# Antibody Fv design against an Acinetobacter ferredoxin domain

The target is the 2Fe-2S ferredoxin-type domain of the anthranilate 1,2-dioxygenase electron transfer component from Acinetobacter baylyi.

Target sequence: HSVALNFADGKTFFIAVQEDELLLDAAVRQGINLPLDCREGVCGTCQGTCETGIYEQEYVDEDALSERDLAKRKMLACQTRVKSNAAFYFDHHS

Starting heavy (HC) and light (LC) chains, each numbered sequentially: VH: QVQLQQSGPGLVKPSQTLSLTCAISGDSITSVLAWWNWIRQSPSRGLEWLGRIYYRLEWLNDYALSVKSRITINPDTSKNQFSLQLNSVTPEDTAVYYCARGSLRRGWGFDIWGQGTLVTVSS VL: DIQMTQSPSSLSASVGDRVTITCRASQTISRLLAWYQQKPGKAPKLLIYAASKLQSGVPSRFSGSGSGTDFTLTISSLQPEDFATYYCQQSRSGYTFGQGTKVEIK

A model of the two together, with the target as the first chain:
């Protein structure tokens, strides 16, 4: 899948993400710096928002993202797999 | 309190379609936290996941490879229910069938189960 | 598919014993492992999720550990209501269950 990563500084990067691959891992292997701490779905540091496309997450603790956050399509890059081409926004400078 | 209530016939003839329904109370079939699953259990194969349905901007299905050519899971949003249809059944499809909720908060573990329905495939 | 192998397939134990059941995945599943208890004629009941987190309403004598491919369910002091069959289940890629471990009265 092709995935657009949009950042707060206005930059956009396109990366290839395999269907069985975590978004964070795909970004790292392609040289894109995403915010990272726990990698286990508990801290919320790798948080972004899915702007378009279909995604799934492996595990998201309620302290990391609330049900309201999930309804607004917030996600954790360390837990996310894509099911289609997608676009994500990260409120960080690239 | 979330509950899953199963309904459907317990006896199906070979080559026919097995059809079951799972009614959800206390949660919504469109929950962003949930996946709605069918699982069966037999002495010869143990617990076997069959497939799931869930809503994320659109209805999505995932089916186990072993049944993918024969299975359909459909939602009924107005009744807050989802169904299982398994075509062309054989005696090897005899099992107790469960519906179950998977949850993002439980690492996709199944935290709520229906009561189970024994389905026997026999002439 | 990711195969899940439980060990042992059955065991006999007395009330008060410490019981350990292991589960091995054919490839890494991170922490995406759940443990279930099942009694005859009943649906499985979730005990442990995310390898080590205790489901609400489950007694603290149950604990889970492990990450990657090797996982353990421990019952610290076996009670009469704990005689049942236990299953592990991965959710990294599809859903596959172990073959079960039957815990019987000695």
């Amino acid at each position: 899948h092709s995935v657009a990563l949009n950042f707060a500084d206005g930059k956009t990067f396109f990366i290839a993400v395999q269907e069985d691959e975590l978004l964070l891992d795909a970004a790292v292997r392609q040289g894109i710096n995403l915010p990272l701490d726990c990698r286990e779905g508990v801290c919320g540091t790798c948080q972004g928002t899915c702007e378009t496309g279909i995604y799934e997450q492996e595990y998201v603790d309620e302290d990391a993202l609330s049900e309201r956050d999930l309804a607004k399509r917030k996600m954790l890059a360390c837990q996310t797999r894509v099911k289609s081409n997608a676009a994500f926004y990260f409120d960080h400078h690239s | 309190q979330v509950q899953l209530q199963q309904s459907g016939p317990g006896l199906v003839k070979p080559s026919q379609t097995l059809s079951l329904t799972c009614a959800i109370s206390g949660d919504s079939i469109t929950s962003v936290l949930a996946w709605w699953n069918w699982i069966r259990q037999s002495p010869s194969r143990g617990l076997e996941w069959l497939g799931r349905i869930y809503y994320r901007l659109e209805w999505l299905n995932d089916y186990a490879l072993s049944v993918k050519s024969r299975i359909t899971i459909n939602p009924d949003t107005s009744k807050n229910q989802f169904s299982l249809q398994l075509n062309s059944v054989t005696p090897e499809d005899t099992a107790v069938y469960y519906c179950a909720r998977g949850s993002l908060r439980r690492g996709w573990g199944f935290d709520i189960w229906g009561q189970g329905t024994l389905v026997t495939v026999s002439s | 598919d990711i195969q899940m192998t439980q060990s042992p397939s059955s065991l006999s134990a007395s009330v008060g014993d410490r019981v350990t059941i292991t589960c091995r995945a054919s490839q890494t599943i991170s922490r995406l492992l759940a443990w279930y208890q099942q009694k005859p004629g009943k649906a499985p009941k979730l005990l442990i999720y995310a390898a080590s987190k205790l489901q609400s309403g489950v007694p603290s004598r149950f604990s889970g550990s492990g990450s990657g491919t090797d996982f353990t369910l421990t019952i610290s002091s076996l009670q009469p209501e704990d005689f049942a069959t236990y299953y592990c289940q991965q959710s990294r890629s599809g859903y596959t269950f172990g073959q079960g471990t039957k815990v019987e009265i000695k």

Every structure and binding effect here is a computed prediction, not a measurement.

## HC loops and LC CDR1

Trial 1 combines HC L33F, Y54R and G107K, and binding is predicted to be far weaker than in the starting reference. Originally, HC Leu33 rests against target Glu67, HC Tyr54 hydrogen-bonds to target Glu56, and HC Gly107 grazes target Glu58 and Tyr59. Lysine may not fit there, but the variant has no reliable pose to check.

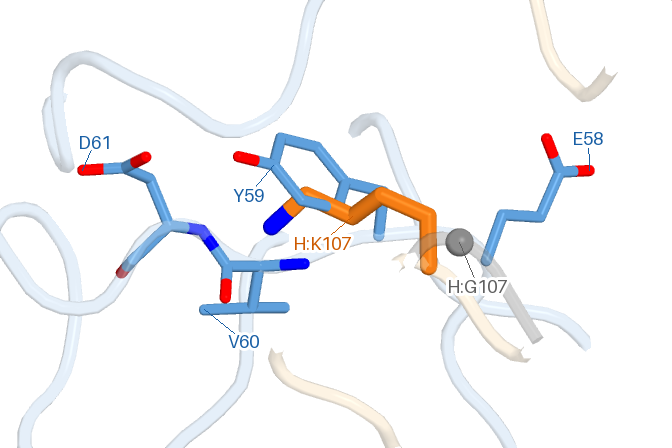
HC G107K, overlaid on the earlier pose near target Glu58 and Tyr59, with the old side chain gray, the new orange and the target blue. In every panel, a dashed line is a polar contact in that particular model; only those that persist from model to model count as bonds in the text.

Trial 2 pairs HC R105L with LC S30R, and the predicted outcome is a gain in binding. In CDR3, HC 105 trades hydrogen bonds to the backbone of target Val60, Asp61 and Leu65 for packing against Glu67. LC 30, previously idle, forms a salt bridge with target Glu58, despite the like charge of nearby Arg81. Either edit could be responsible, and both enter the reference.

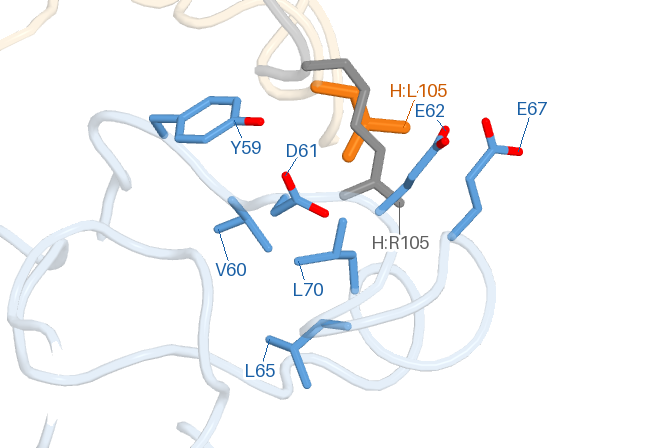
HC R105L beside target Val60, Asp61, Leu65 and Glu67.

## HC CDR2 and its neighbours

Trial 3 is HC R56I, and its binding outlook is likely negative. HC Arg56 forms a salt bridge with target Glu56, whereas isoleucine only packs against target Ile54. That hydrophobic contact apparently cannot replace the polar one, so the reference stands.

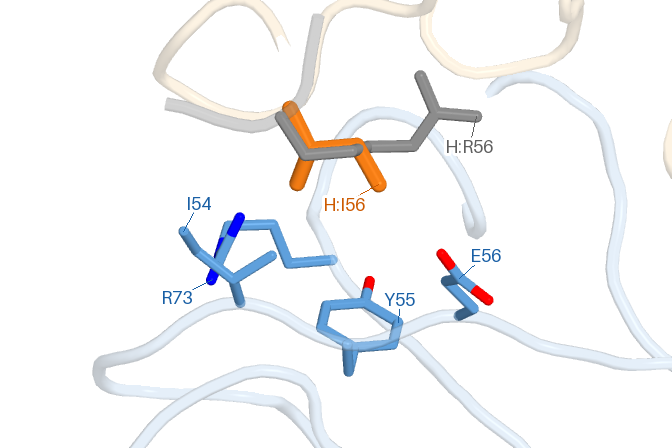
HC R56I near target Ile54 and Glu56.

Trial 4 brings HC R56Q with LC S93L and G94L, and one would expect tighter binding than the reference. HC Gln56 gives up the salt bridge but lies against target Ile54 and Tyr55, hydrogen-bonding to the Tyr55 backbone and to Arg73. Its amide can both donate and accept, which suits this spot. HC Arg52 now pairs with target Glu56. Neither LC position makes steady contact before or after, so glutamine is the plausible, though unproven, contributor. All three edits carry forward.

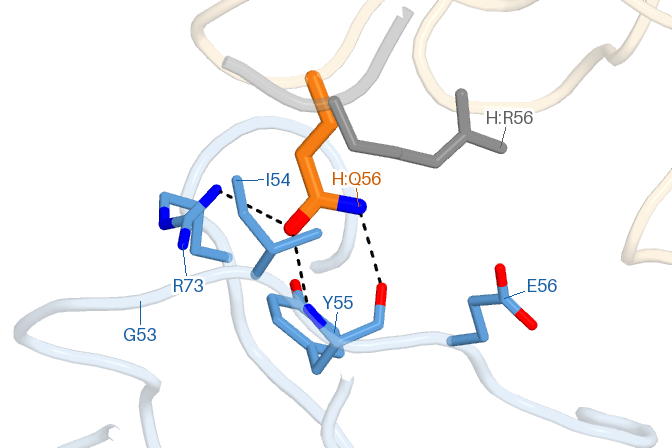
HC R56Q among target Ile54, Tyr55, Glu56 and Arg73.

In trial 5, with HC W35K, HC Q56I and LC K53R, binding is predicted to be weaker than in the reference. HC 35 goes from packing on target Glu56 to a salt bridge with it, but HC Arg52 loses its own. LC 53 pairs with target Asp61 either way. HC Ile56 keeps only the target Ile54 contact, so lost hydrogen bonds may contribute. Nothing is kept.

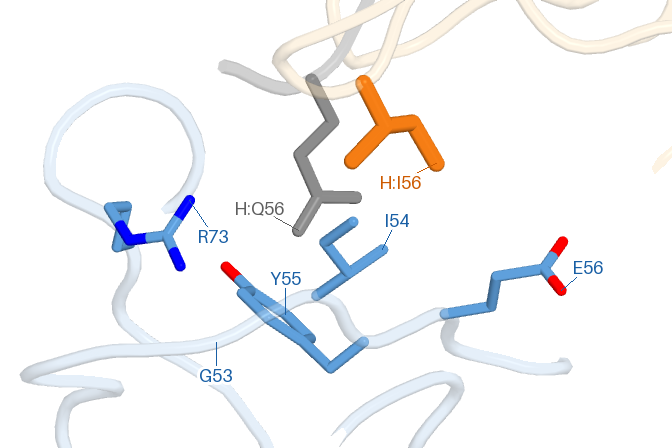
HC Q56I beside target Ile54, Tyr55 and Arg73.

Trial 6 makes HC V32L, HC Q56E and LC R30S, and the predicted outcome is a large loss of binding. HC 32 still touches target Ala71. HC Glu56 forms a salt bridge with target Arg73, but its carboxylate cannot donate a hydrogen bond, and the link to the Tyr55 backbone goes. LC Ser30 loses target Leu22 and Glu58. The losses seem to outweigh the new charge pair, and the reference stays.

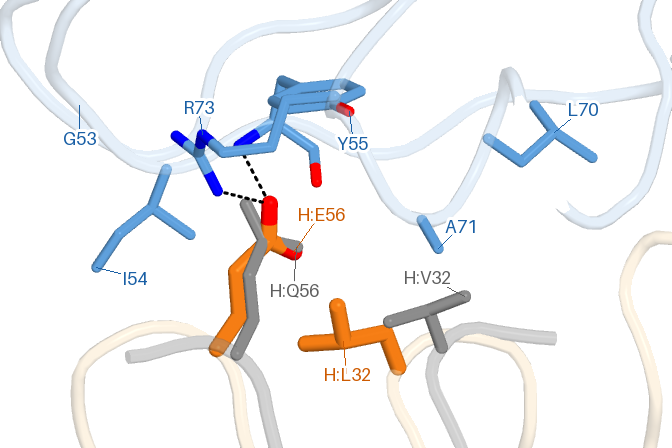
HC Q56E and V32L near target Tyr55, Ala71 and Arg73.

Trial 7 is HC L33G, with a binding outlook that is likely neutral. Glycine gives up this CDR1 leucine's packing on target Glu67 and Leu70 in the helix. HC Leu105 picks up target Val60 and Leu70, which may compensate. The reference keeps HC Leu33.

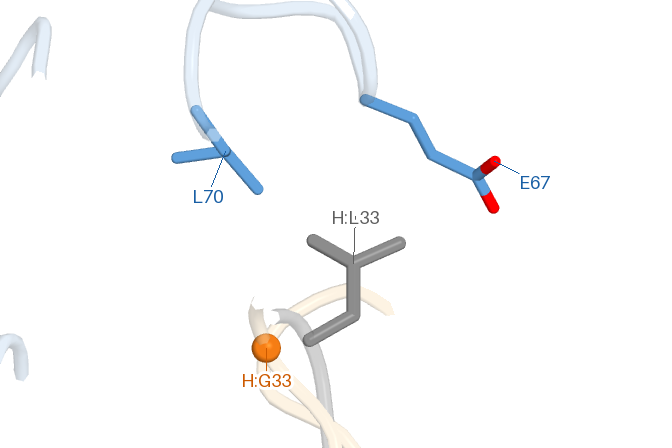
HC L33G opposite target Glu67 and Leu70.

Trial 8 couples HC Q56R with L104I, and one would expect weaker binding than the reference. HC Arg56 exchanges glutamine's contacts for a salt bridge to target Glu56, while HC Arg52 loses its bridge, suggesting the arginines compete. HC Ile104 keeps target Gln57 and Val60 but no longer reaches Leu70. Neither edit is adopted.

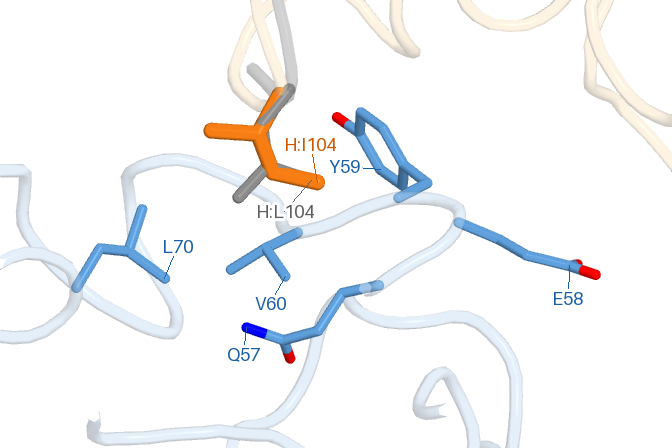
HC L104I near target Gln57, Val60 and Leu70.

In trial 9, with HC W35N, HC Q56V and LC Y49V, predicted binding is much weaker than in the reference. All three side chains shrink. HC 35 loses target Glu56, framework residue LC 49 loses target Tyr59, and HC Val56 only brushes target Ile54 and Arg73. The pose shifts, perhaps because several supports go together, and the edits are dropped.

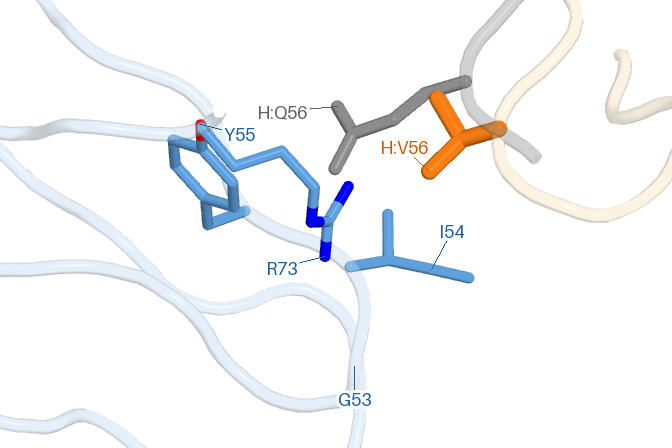
HC Q56V near target Ile54, Tyr55 and Arg73.

Trial 10 combines HC V32I, HC Q56R and LC R30S, and the predicted outcome is a large drop in binding. HC 32 retains target Ala71, while HC Arg56 again trades glutamine's contacts for target Glu56, at HC Arg52's expense. LC Ser30 loses target Leu22 and Glu58, and LC Arg92 picking up Glu58 apparently does not suffice. The reference is unchanged.

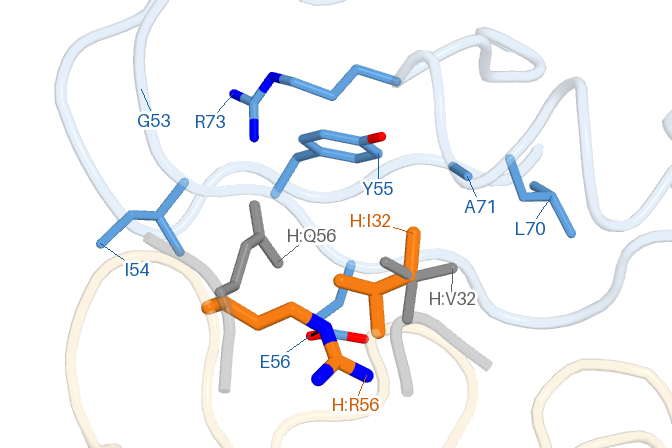
HC Q56R and V32I near target Tyr55, Glu56 and Ala71.

## LC CDR1 and the HC contacts along the strand

Trial 11 is LC R30Y, and the binding outlook is likely negative. Tyrosine hardly reaches target Glu58 and loses arginine's packing on Leu22. It also removes the like charge beside target Arg81, so this lone edit suggests that arginine's contacts are worth that repulsion. LC Arg30 stays.

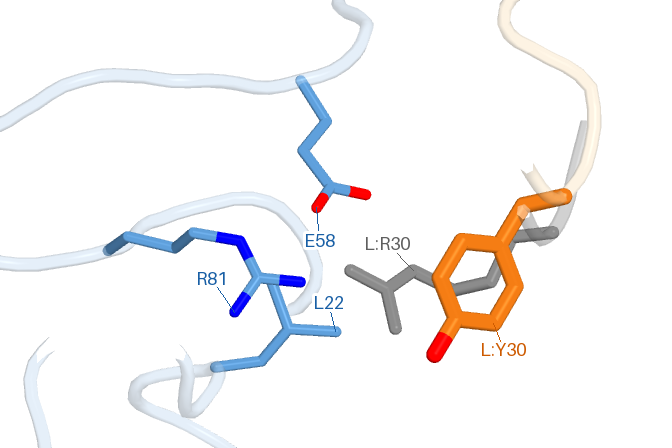
LC R30Y among target Leu22, Glu58 and Arg81.

Trial 12 introduces HC V32W with LC R30N and L32N, and one would expect looser binding than the reference. HC Trp32 extends its packing from target Ala71 to Tyr55 and Leu70, and LC Asn32 adds a hydrogen bond to target Glu58. However, LC Asn30 loses the salt bridge there, and HC Gln56 and Leu57 let go of target Arg73. These losses may outweigh the additions, and none of the edits is kept.

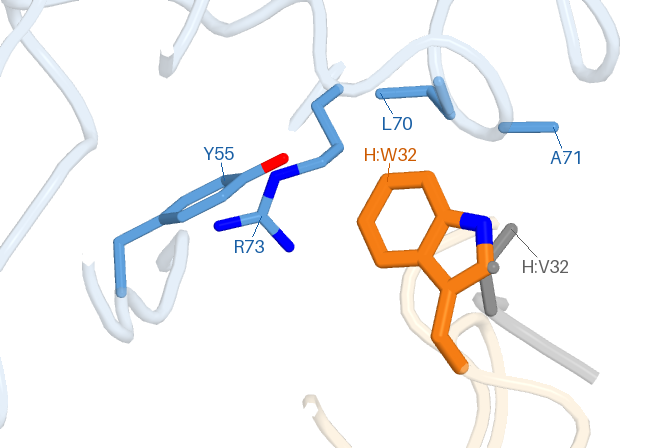
HC V32W against target Tyr55, Leu70 and Ala71.

In trial 13, with HC W35Y and L104V, binding is predicted to be about as strong as in the reference. HC Tyr35 only skims target Glu56, where tryptophan packs. HC Val104 swaps target Leu70 for Tyr59, while HC Leu105 takes up Leu70. The changes may balance, and the reference stands.

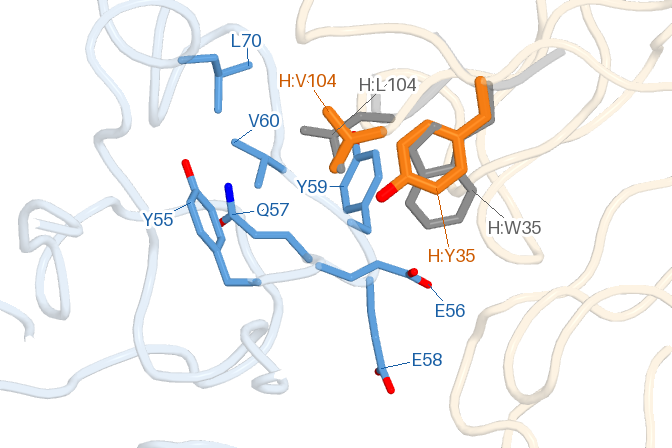
HC L104V and W35Y along target Glu56, Gln57, Tyr59 and Val60.

Trial 14 is HC L104P, and the predicted outcome is a gain in binding. Proline keeps target Gln57 and replaces packing on Val60 and Leu70 with a backbone-to-backbone hydrogen bond to Val60. Having no backbone NH, it must accept through its carbonyl. HC Leu105 gains target Glu62 and Leu70, and HC Trp108 hydrogen-bonds to the target Glu58 backbone. The rigid ring plausibly holds CDR3 in a suitable shape. This becomes the reference.

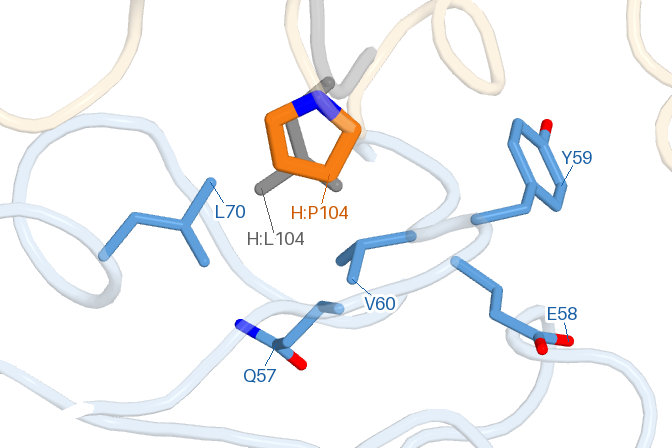
HC L104P beside target Gln57, Val60 and Leu70.

Trial 15 pairs LC R30E with L32W, and the binding outlook is likely strongly negative. LC Glu30 puts a like charge beside target Glu58 in place of a salt bridge. LC Trp32 adds a hydrogen bond to that glutamate and packs on target Tyr59, but HC Pro104 loses target Gln57 and Val60. Repulsion, bulk or both could be responsible, and neither edit is kept.

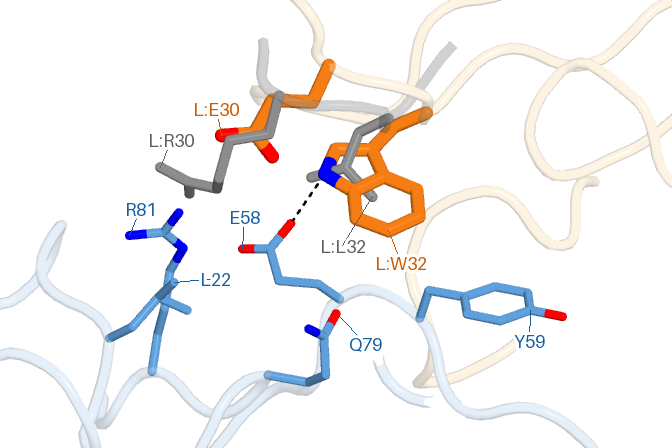
LC R30E and L32W near target Glu58, Tyr59 and Arg81.

## The whole interface

The best design is that of trial 14, carrying HC R56Q, L104P and R105L with LC S30R, S93L and G94L. It is predicted to bind far better than the start, with moderate confidence in the modelled interface.

Final sequences: VH: QVQLQQSGPGLVKPSQTLSLTCAISGDSITSVLAWWNWIRQSPSRGLEWLGRIYYQLEWLNDYALSVKSRITINPDTSKNQFSLQLNSVTPEDTAVYYCARGSPLRGWGFDIWGQGTLVTVSS VL: DIQMTQSPSSLSASVGDRVTITCRASQTIRRLLAWYQQKPGKAPKLLIYAASKLQSGVPSRFSGSGSGTDFTLTISSLQPEDFATYYCQQSRLLYTFGQGTKVEIK

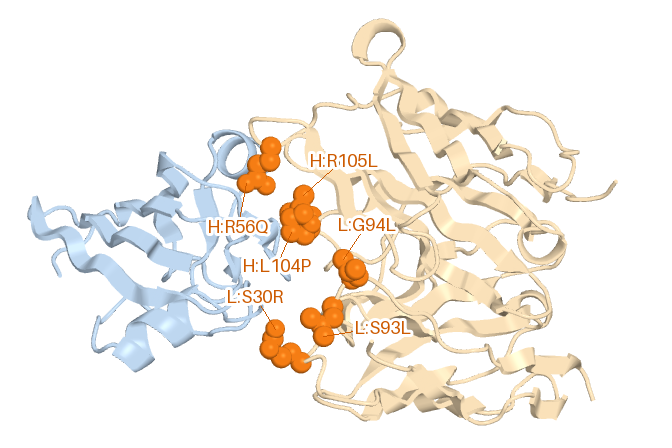
The final complex, with the target pale blue, the binder pale orange and side chains that differ from the start as orange spheres.

The predictions favor a binder that follows the target from Ile54 to Val60 and hydrogen-bonds to its backbone. That means a neutral amide at HC 56 for target Tyr55, proline at HC 104 for Val60, and tryptophan at HC 108 for Gln57 and Glu58.

Around these, they favor positive side chains facing the target's acids: HC Arg52 at Glu56, LC Lys53 at Asp61 and, with the best support, LC Arg30 at Glu58. Nonpolar packing comes from HC Leu57 and Leu60 on target Ile54, HC Leu105 on Leu70, and LC Tyr49 on Tyr59. The side chain at HC 33 appears dispensable.

The predictions argue against replacing LC Arg30, especially with an acid, against branched hydrophobic or charged residues at HC 56, and against shrinking several packing residues at once. Much of that evidence comes from combined edits, so individual blame remains uncertain.